The target is an IPT/TIG domain-containing protein from a marine sediment metagenome.

Target sequence: MAYTEITVQSPTIAGVIPTNAAATLSDGNRFINTGREFVMITNNGTVNPVVVTIPTPQTINNLTIQDPTVSVAKDGIIKIIGPFPPSIYNNPVGGTDENEVYVEYDQATDVLISVFRV

Starting binder sequence: SSYKEKAEALLEKLKKKYGEDFEEKFFDFKARAVRALKGSLPEAKERIKKLMKEYGASEEMLELAKLFLKVNLADEPEKIEKFEKVIEEIKND

A model of the two together, with the target as the first chain:
């Protein structure tokens, strides 16, 4: 499994031009999450919506949590997704990509991601 | 006709058959099916079978998913081949 890391950006009073990265399918993207982050997804594709999945690897009382999905319509639609409570969304401490959140897609062509912290 | 045209035609046919909310349900199903391909082939097969039960999915929905994946994942032929193999195995059960 391979998730390409996205650098988390912080807005400033002078403004930040977003750094967009290509969404990846082998097997998605990841970012460091403290609970103050949000994700911006842009679907520049022209065929169908992209469905973004945010895995929930944690359990609560031994129950799995259904992974949320977000549909981002074609033709340049942008969605902002978040925040991500670490107790639900973070990969477990001591495991692979600890303290990070995975972002997965059902397609990646013409899909962009950026991550911000406030 | 192209895979895009075939996918759009089958989608419209199934929307007429199952109603207006079919499209949203289908794209949600497709996304979860793509995720279900992780890991070994037997694991992917079992996850997709469970997903089909959860969604009440027909073999027509799997064929529609295959058509969209040929469009969406043109640069990921191994994922397409894996999905096709899983569908074939489920049909043979």
């Amino acid at each position: 499994m391979a998730y390409t890391e996205i650098t988390v950006q912080s807005p400033t009073i002078a403004g930040v031009i977003p750094t967009n990265a290509a969404a990846t399918l082998s097997d998605g993207n990841r970012f460091i999450n403290t609970g103050r982050e949000f994700v911006m997804i842009t679907n520049n594709g022209t065929v169908n919506p992209v469905v973004v999945t945010i895995p929930t690897p944690q359990t609560i009382n031994n129950l799995t949590i259904q992974d949320p999905t977000v549909s981002v319509a074609k033709d340049g639609i942008i969605k902002i997704i978040g925040p991500f409570p670490p107790s639900i969304y973070n990969n477990p401490v001591g495991g692979t990509d600890e303290n990070e959140v995975y972002v997965e897609y059902d397609q990646a062509t013409d899909v962009l991601i950026s991550v911000f912290r406030v | 006709s192209s895979y895009k045209e075939k996918a759009e035609a089958l989608l419209e046919k199934l929307k007429k058959k199952y109603g207006e909310d079919f499209e949203e349900k289908f794209f949600d199903f497709k996304a979860r099916a793509v995720r279900a391909l992780k890991g070994s082939l037997p694991e992917a097969k079992e996850r997709i079978k469970k997903l089909m039960k959860e969604y009440g999915a027909s073999e027509e929905m799997l064929e529609l998913a295959k058509l969209f994946l040929k469009v969406n994942l043109a640069d990921e032929p191994e994922k397409i081949e894996k999905f096709e193999k899983v569908i074939e195995e489920i049909k043979n059960d």

Nothing here was tested in a lab; all structures and effects on binding are computed predictions.

## Variant 1

Would the starting binder hold the target more firmly with N72L?

Prediction: No, far less firmly. In binder helix 4, N72 hydrogen-bonds to N48 and rests against Q107, both in target loops. With leucine, no reliable complex emerges, probably because its hydrocarbon side chain cannot satisfy these polar neighbours. The starting design remains the template, meaning the best design so far.

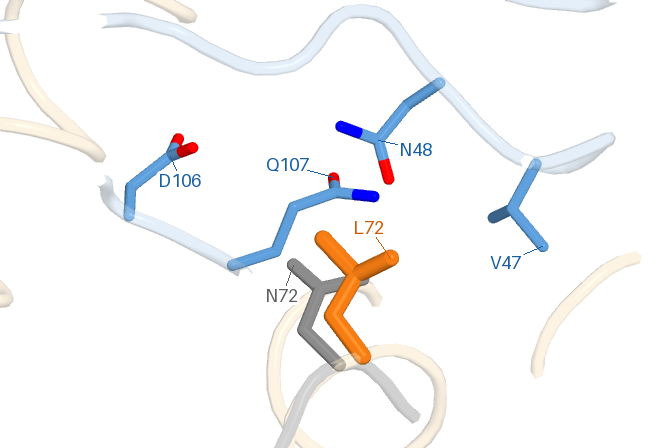
N72L near target V47, N48, D106 and Q107, with the old side chain gray, the new one orange and target residues blue. Dashes in these pictures mark polar contacts in a single prediction; the discussion ignores those that don't recur across predictions.

## Variant 2

Which direction does binding move with K4D?

Prediction: Upward. Lysine and aspartate at this helix 1 position both lie against target V47, so the contacts do not explain the gain. Removing a positive charge may improve the local electrostatics. K4D enters the template.

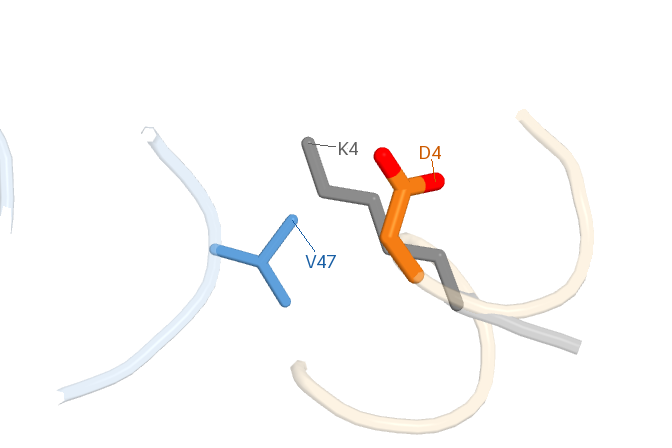
K4D beside target V47.

## Variant 3

Is binding tighter, looser or the same with K30R?

Prediction: Looser. K30, in helix 2, forms a salt bridge with target D106. Arginine keeps it and adds hydrogen bonds to target N48 and the P49 backbone. Extra bonds need not help: the bulkier tip may fit less comfortably between these loops. K30 stays.

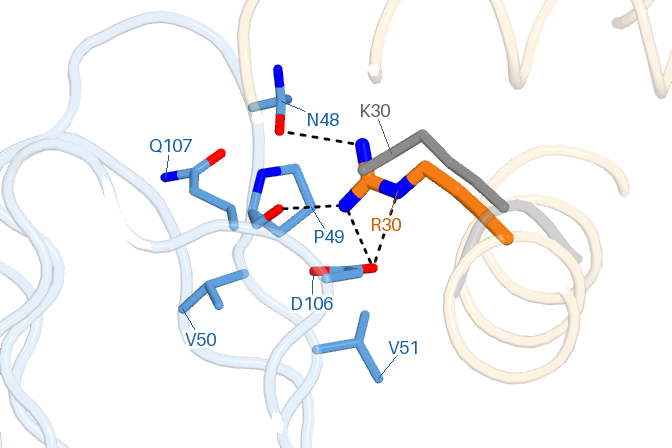
K30R near target N48, P49 and D106.

## Variant 4

Would K30F and R35E together give a firmer hold?

Prediction: No, a much weaker one. In the template, K30 pairs with target D106, while R35, also in helix 2, bridges to D67 and E104 and leans on T53. The variant has no dependable bound arrangement. Removing both positive charges and facing acids with another acid is a likely cause, though neither swap is isolated. Both are dropped.

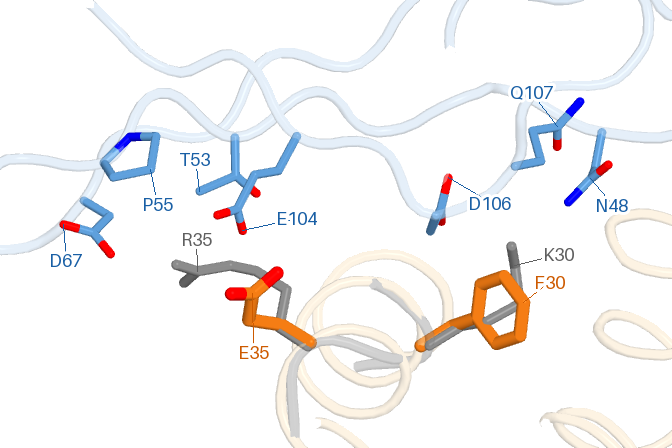
K30F and R35E laid onto the earlier design's pose, near target D67, E104 and D106.

## Variant 5

Which way does D28V move binding?

Prediction: Sharply upward. D28, in helix 2, hydrogen-bonds to T69 on a target strand in the starting design, but only grazes it in the template. Valine grazes it too, while binder R32 gains contact with target Q66. A small nonpolar group may cost less to shield from water here, and it removes a negative charge near an acidic surface. D28V is carried forward.

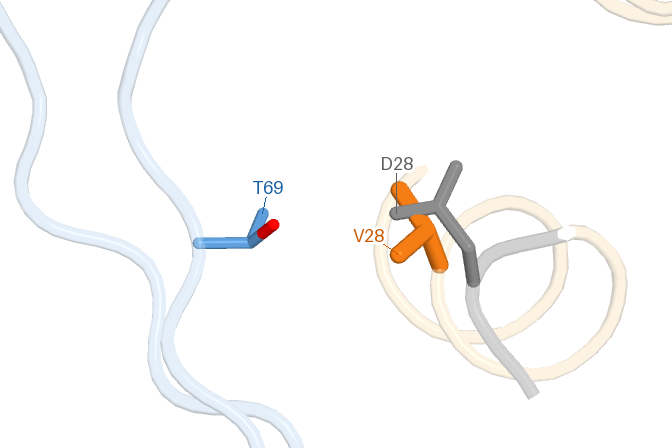
D28V beside target T69.

## Variant 6

What is the verdict on V28I with A31S: tighter, looser or the same?

Prediction: Looser. Isoleucine loses valine's light touch on target T69, and binder R32 leaves target Q66. Serine, a turn along helix 2, keeps alanine's contacts with target V51 and D106. Extra bulk at 28 or a hydroxyl beside nonpolar V51 could be responsible. Neither swap is kept.

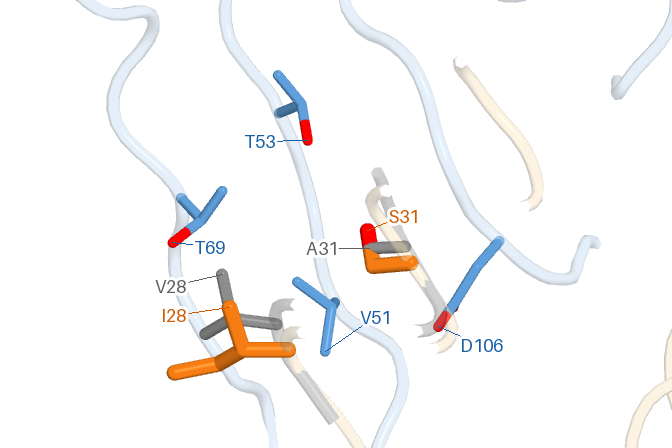
V28I and A31S near target V51, T69 and D106.

## Variant 7

Would the binder grip more firmly with K79L?

Prediction: No, much less firmly. From helix 5, K79 hydrogen-bonds to the backbone of target L25. Leucine cannot donate that bond and makes no lasting contact. Binder K38 also trades its salt bridge with target E104 for a hydrogen bond to the target's D27 backbone, suggesting that the disturbance spreads. K79 stays.

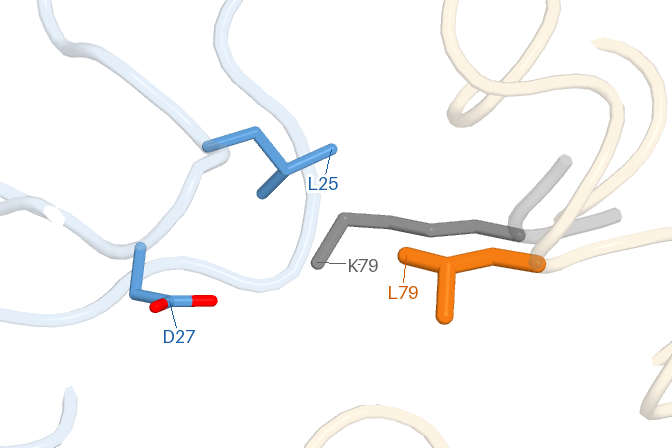
K79L near target L25 and D27.

## Variant 8

Where does binding go with A31R?

Prediction: Steeply downward. Binder A31 nestles against target V51 and D106, and with arginine the model finds no convincing complex. Although D106 offers an opposite charge, the space probably cannot hold so long a side chain. A31 is retained.

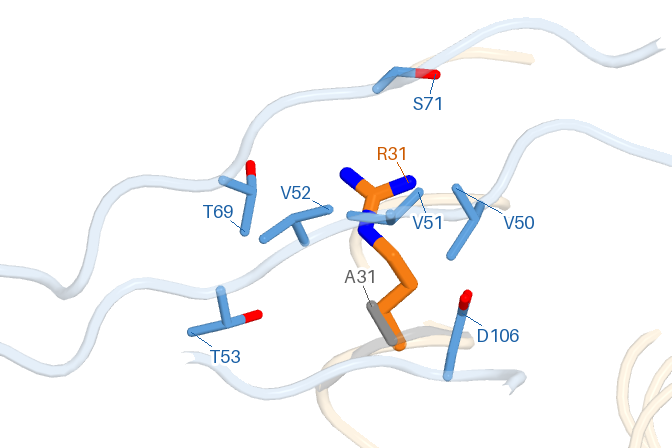
A31R laid onto the earlier design's pose, near target V51, T53, T69 and D106.

## Variant 9

Does K38N leave binding tighter, looser or the same?

Prediction: Much looser. From the loop after helix 2, K38 forms a salt bridge with E104 on a target strand. Asparagine merely brushes target M1 and D27. Shorter and neutral, it apparently cannot replace that pairing. The template keeps K38.

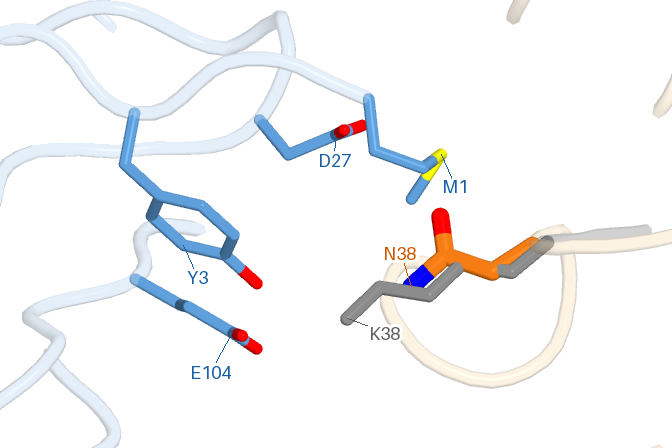
K38N near target M1, Y3, D27 and E104.

## Variant 10

Would D4E and L41G together make the hold firmer?

Prediction: Yes, firmer. Glutamate keeps aspartate's charge and its contact with target V47. Position 41, in helix 3, has no persistent target contact as leucine or glycine. Binder R35 shifts from target T53 to P55, and binder F68 loses a contact with V47. The binder may settle differently, but the contacts give no clear reason for the gain, and neither swap can take sole credit. Both join the template.

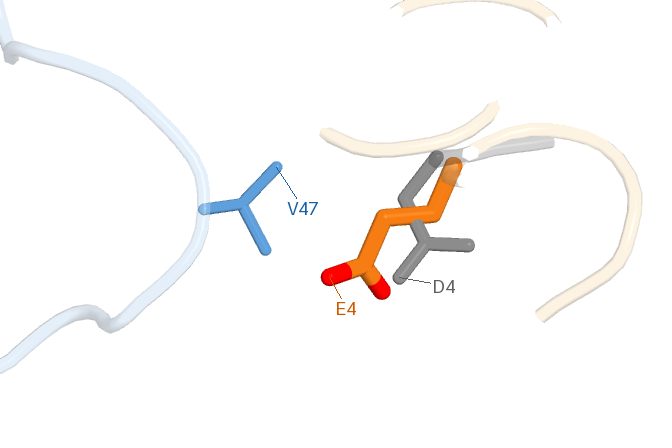
D4E beside target V47.

## Variant 11

In which direction do E8L and Y18K move binding?

Prediction: Neither; it stays about flat. Both positions are in helix 1, and neither original residue steadily touches the target. L8 just reaches target V47, while K18 makes no regular contact. So marginal an addition seems to offer little. The template is unchanged.

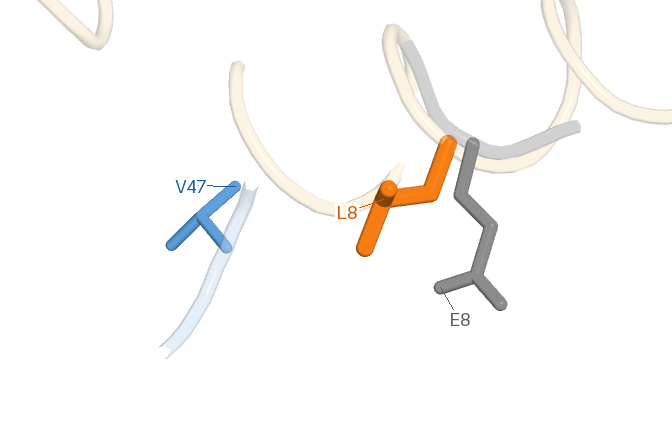
E8L beside target V47.

## Variant 12

Tighter, looser or the same with A33S and G39F?

Prediction: About the same. Position 33 in helix 2 and position 39 in the following loop lack steady target contacts before and after. That probably explains why even a new aromatic ring is tolerated. Neither swap is adopted.

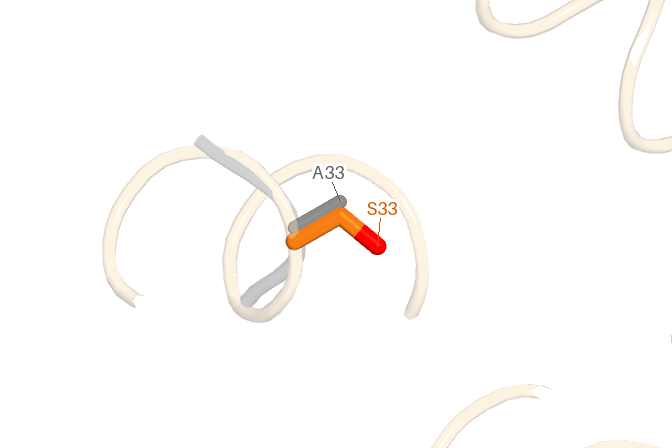
A33S, with no target residue close enough to be drawn.

## Variant 13

Would the binder hold on more firmly with F68M?

Prediction: No, far less firmly. In helix 4, F68 lies against target N48. Methionine hardly reaches it, and binder V71 loses contact with target V47. A broad, rigid ring seems to support this target loop better than a flexible chain does. F68 stays.

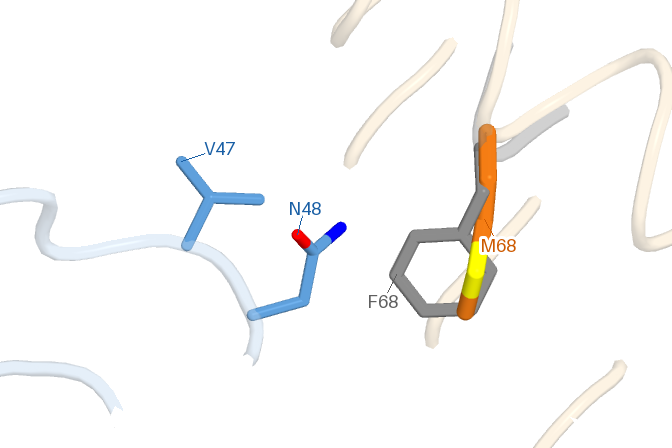
F68M near target V47 and N48.

## Variant 14

Which way does binding shift with V28N?

Prediction: Far downward. Valine skims target T69, and asparagine skims both T69 and V51. Binder R35 regains target T53, but binder R32 loses Q66. Since asparagine is neutral, simply lacking aspartate's charge appears insufficient: compact, nonpolar character probably matters too. V28 remains.

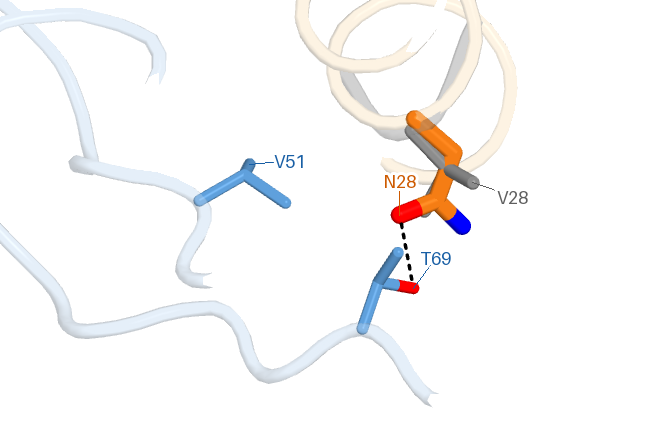
V28N near target V51 and T69.

## Variant 15

What is the verdict on R35P with V71E: tighter, looser or the same?

Prediction: Far looser. In the template, R35 bridges to target D67 and E104 and touches P55, while V71 in helix 4 meets target V47. The variant yields no trustworthy complex. Proline removes the charge and may distort helix 2, and glutamate puts a charge against a nonpolar partner. Either could be to blame, and both are discarded.

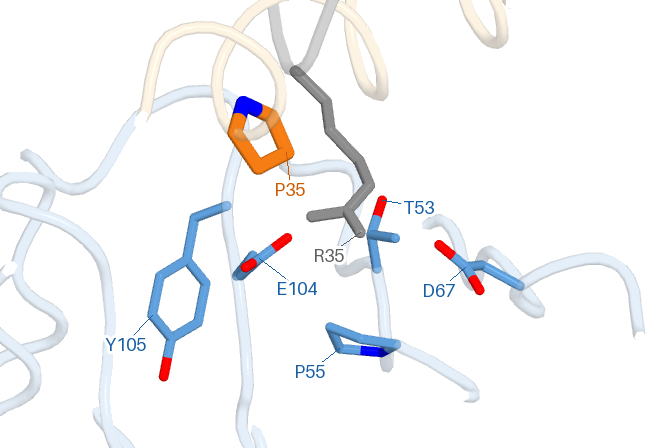
R35P near target P55, D67 and E104.

## Variant 16

Would L69M give a firmer hold?

Prediction: No, about as firm as before. Although it neighbours F68 in helix 4, binder position 69 has no sustained target contact with either side chain. Exchanging similar nonpolar residues here seems to matter little. L69 stays.

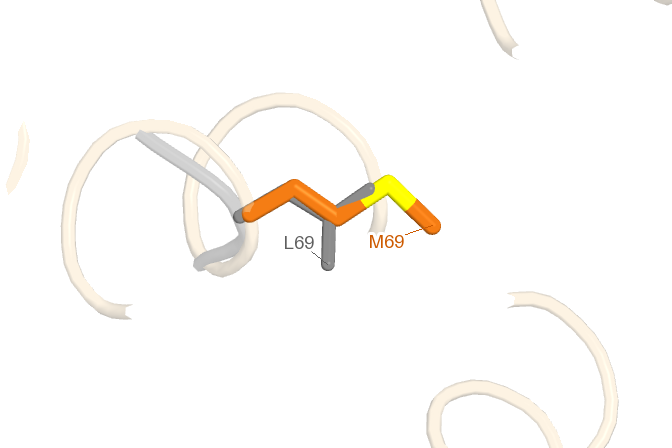
L69M, with no target residue close enough to be drawn.

## What the predictions favor

The best design is variant 10, which differs from the start by K4E, D28V and L41G. It is predicted to bind far better than the starting design, with a confidently modelled interface.

Final binder sequence: SSYEEKAEALLEKLKKKYGEDFEEKFFVFKARAVRALKGSGPEAKERIKKLMKEYGASEEMLELAKLFLKVNLADEPEKIEKFEKVIEEIKND

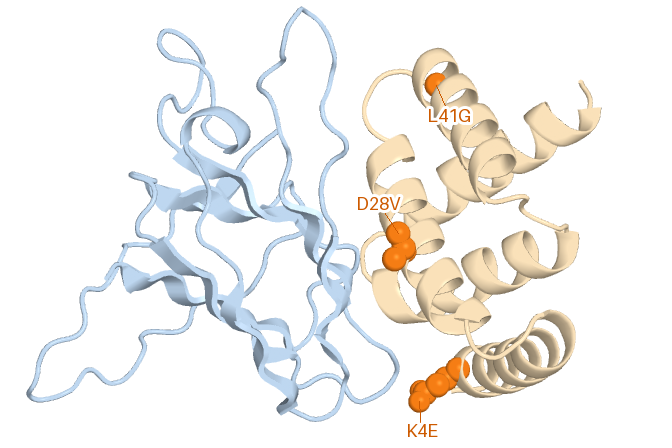
The whole final complex, with the target pale blue, the binder pale orange and side chains that differ from the start as orange spheres.

The predictions favor long, positive side chains facing the target's acids: binder K30 for D106, R35 for D67 and E104, and K38 for E104, with a further hydrogen bond to Y3. Lysine is preferred to arginine at 30. The case for R35 rests on its contacts and on paired swaps.

Among these charges, compact nonpolar residues do best: alanine at 31, against target V51 and D106, and valine at 28. Valine hardly touches the target, but accompanies binder R32's contact with target Q66. In the final model, R32 also hydrogen-bonds to the target's D67 backbone.

Around the target's V47–P49 loop, the predictions favor an aromatic ring at binder 68, asparagine at 72 to hydrogen-bond with N48 and Q107, and an acid rather than lysine at 4. Binder V71 meets V47, and K79 supplies a hydrogen bond to the target's L25 backbone. Binder F27, V34 and E76 also line the interface but are never varied.

The changes to avoid, on these predictions, are removing the salt bridges, crowding position 31, making 28 polar, losing the ring at 68, and replacing the hydrogen-bonding side chains at 72 or 79 with leucine.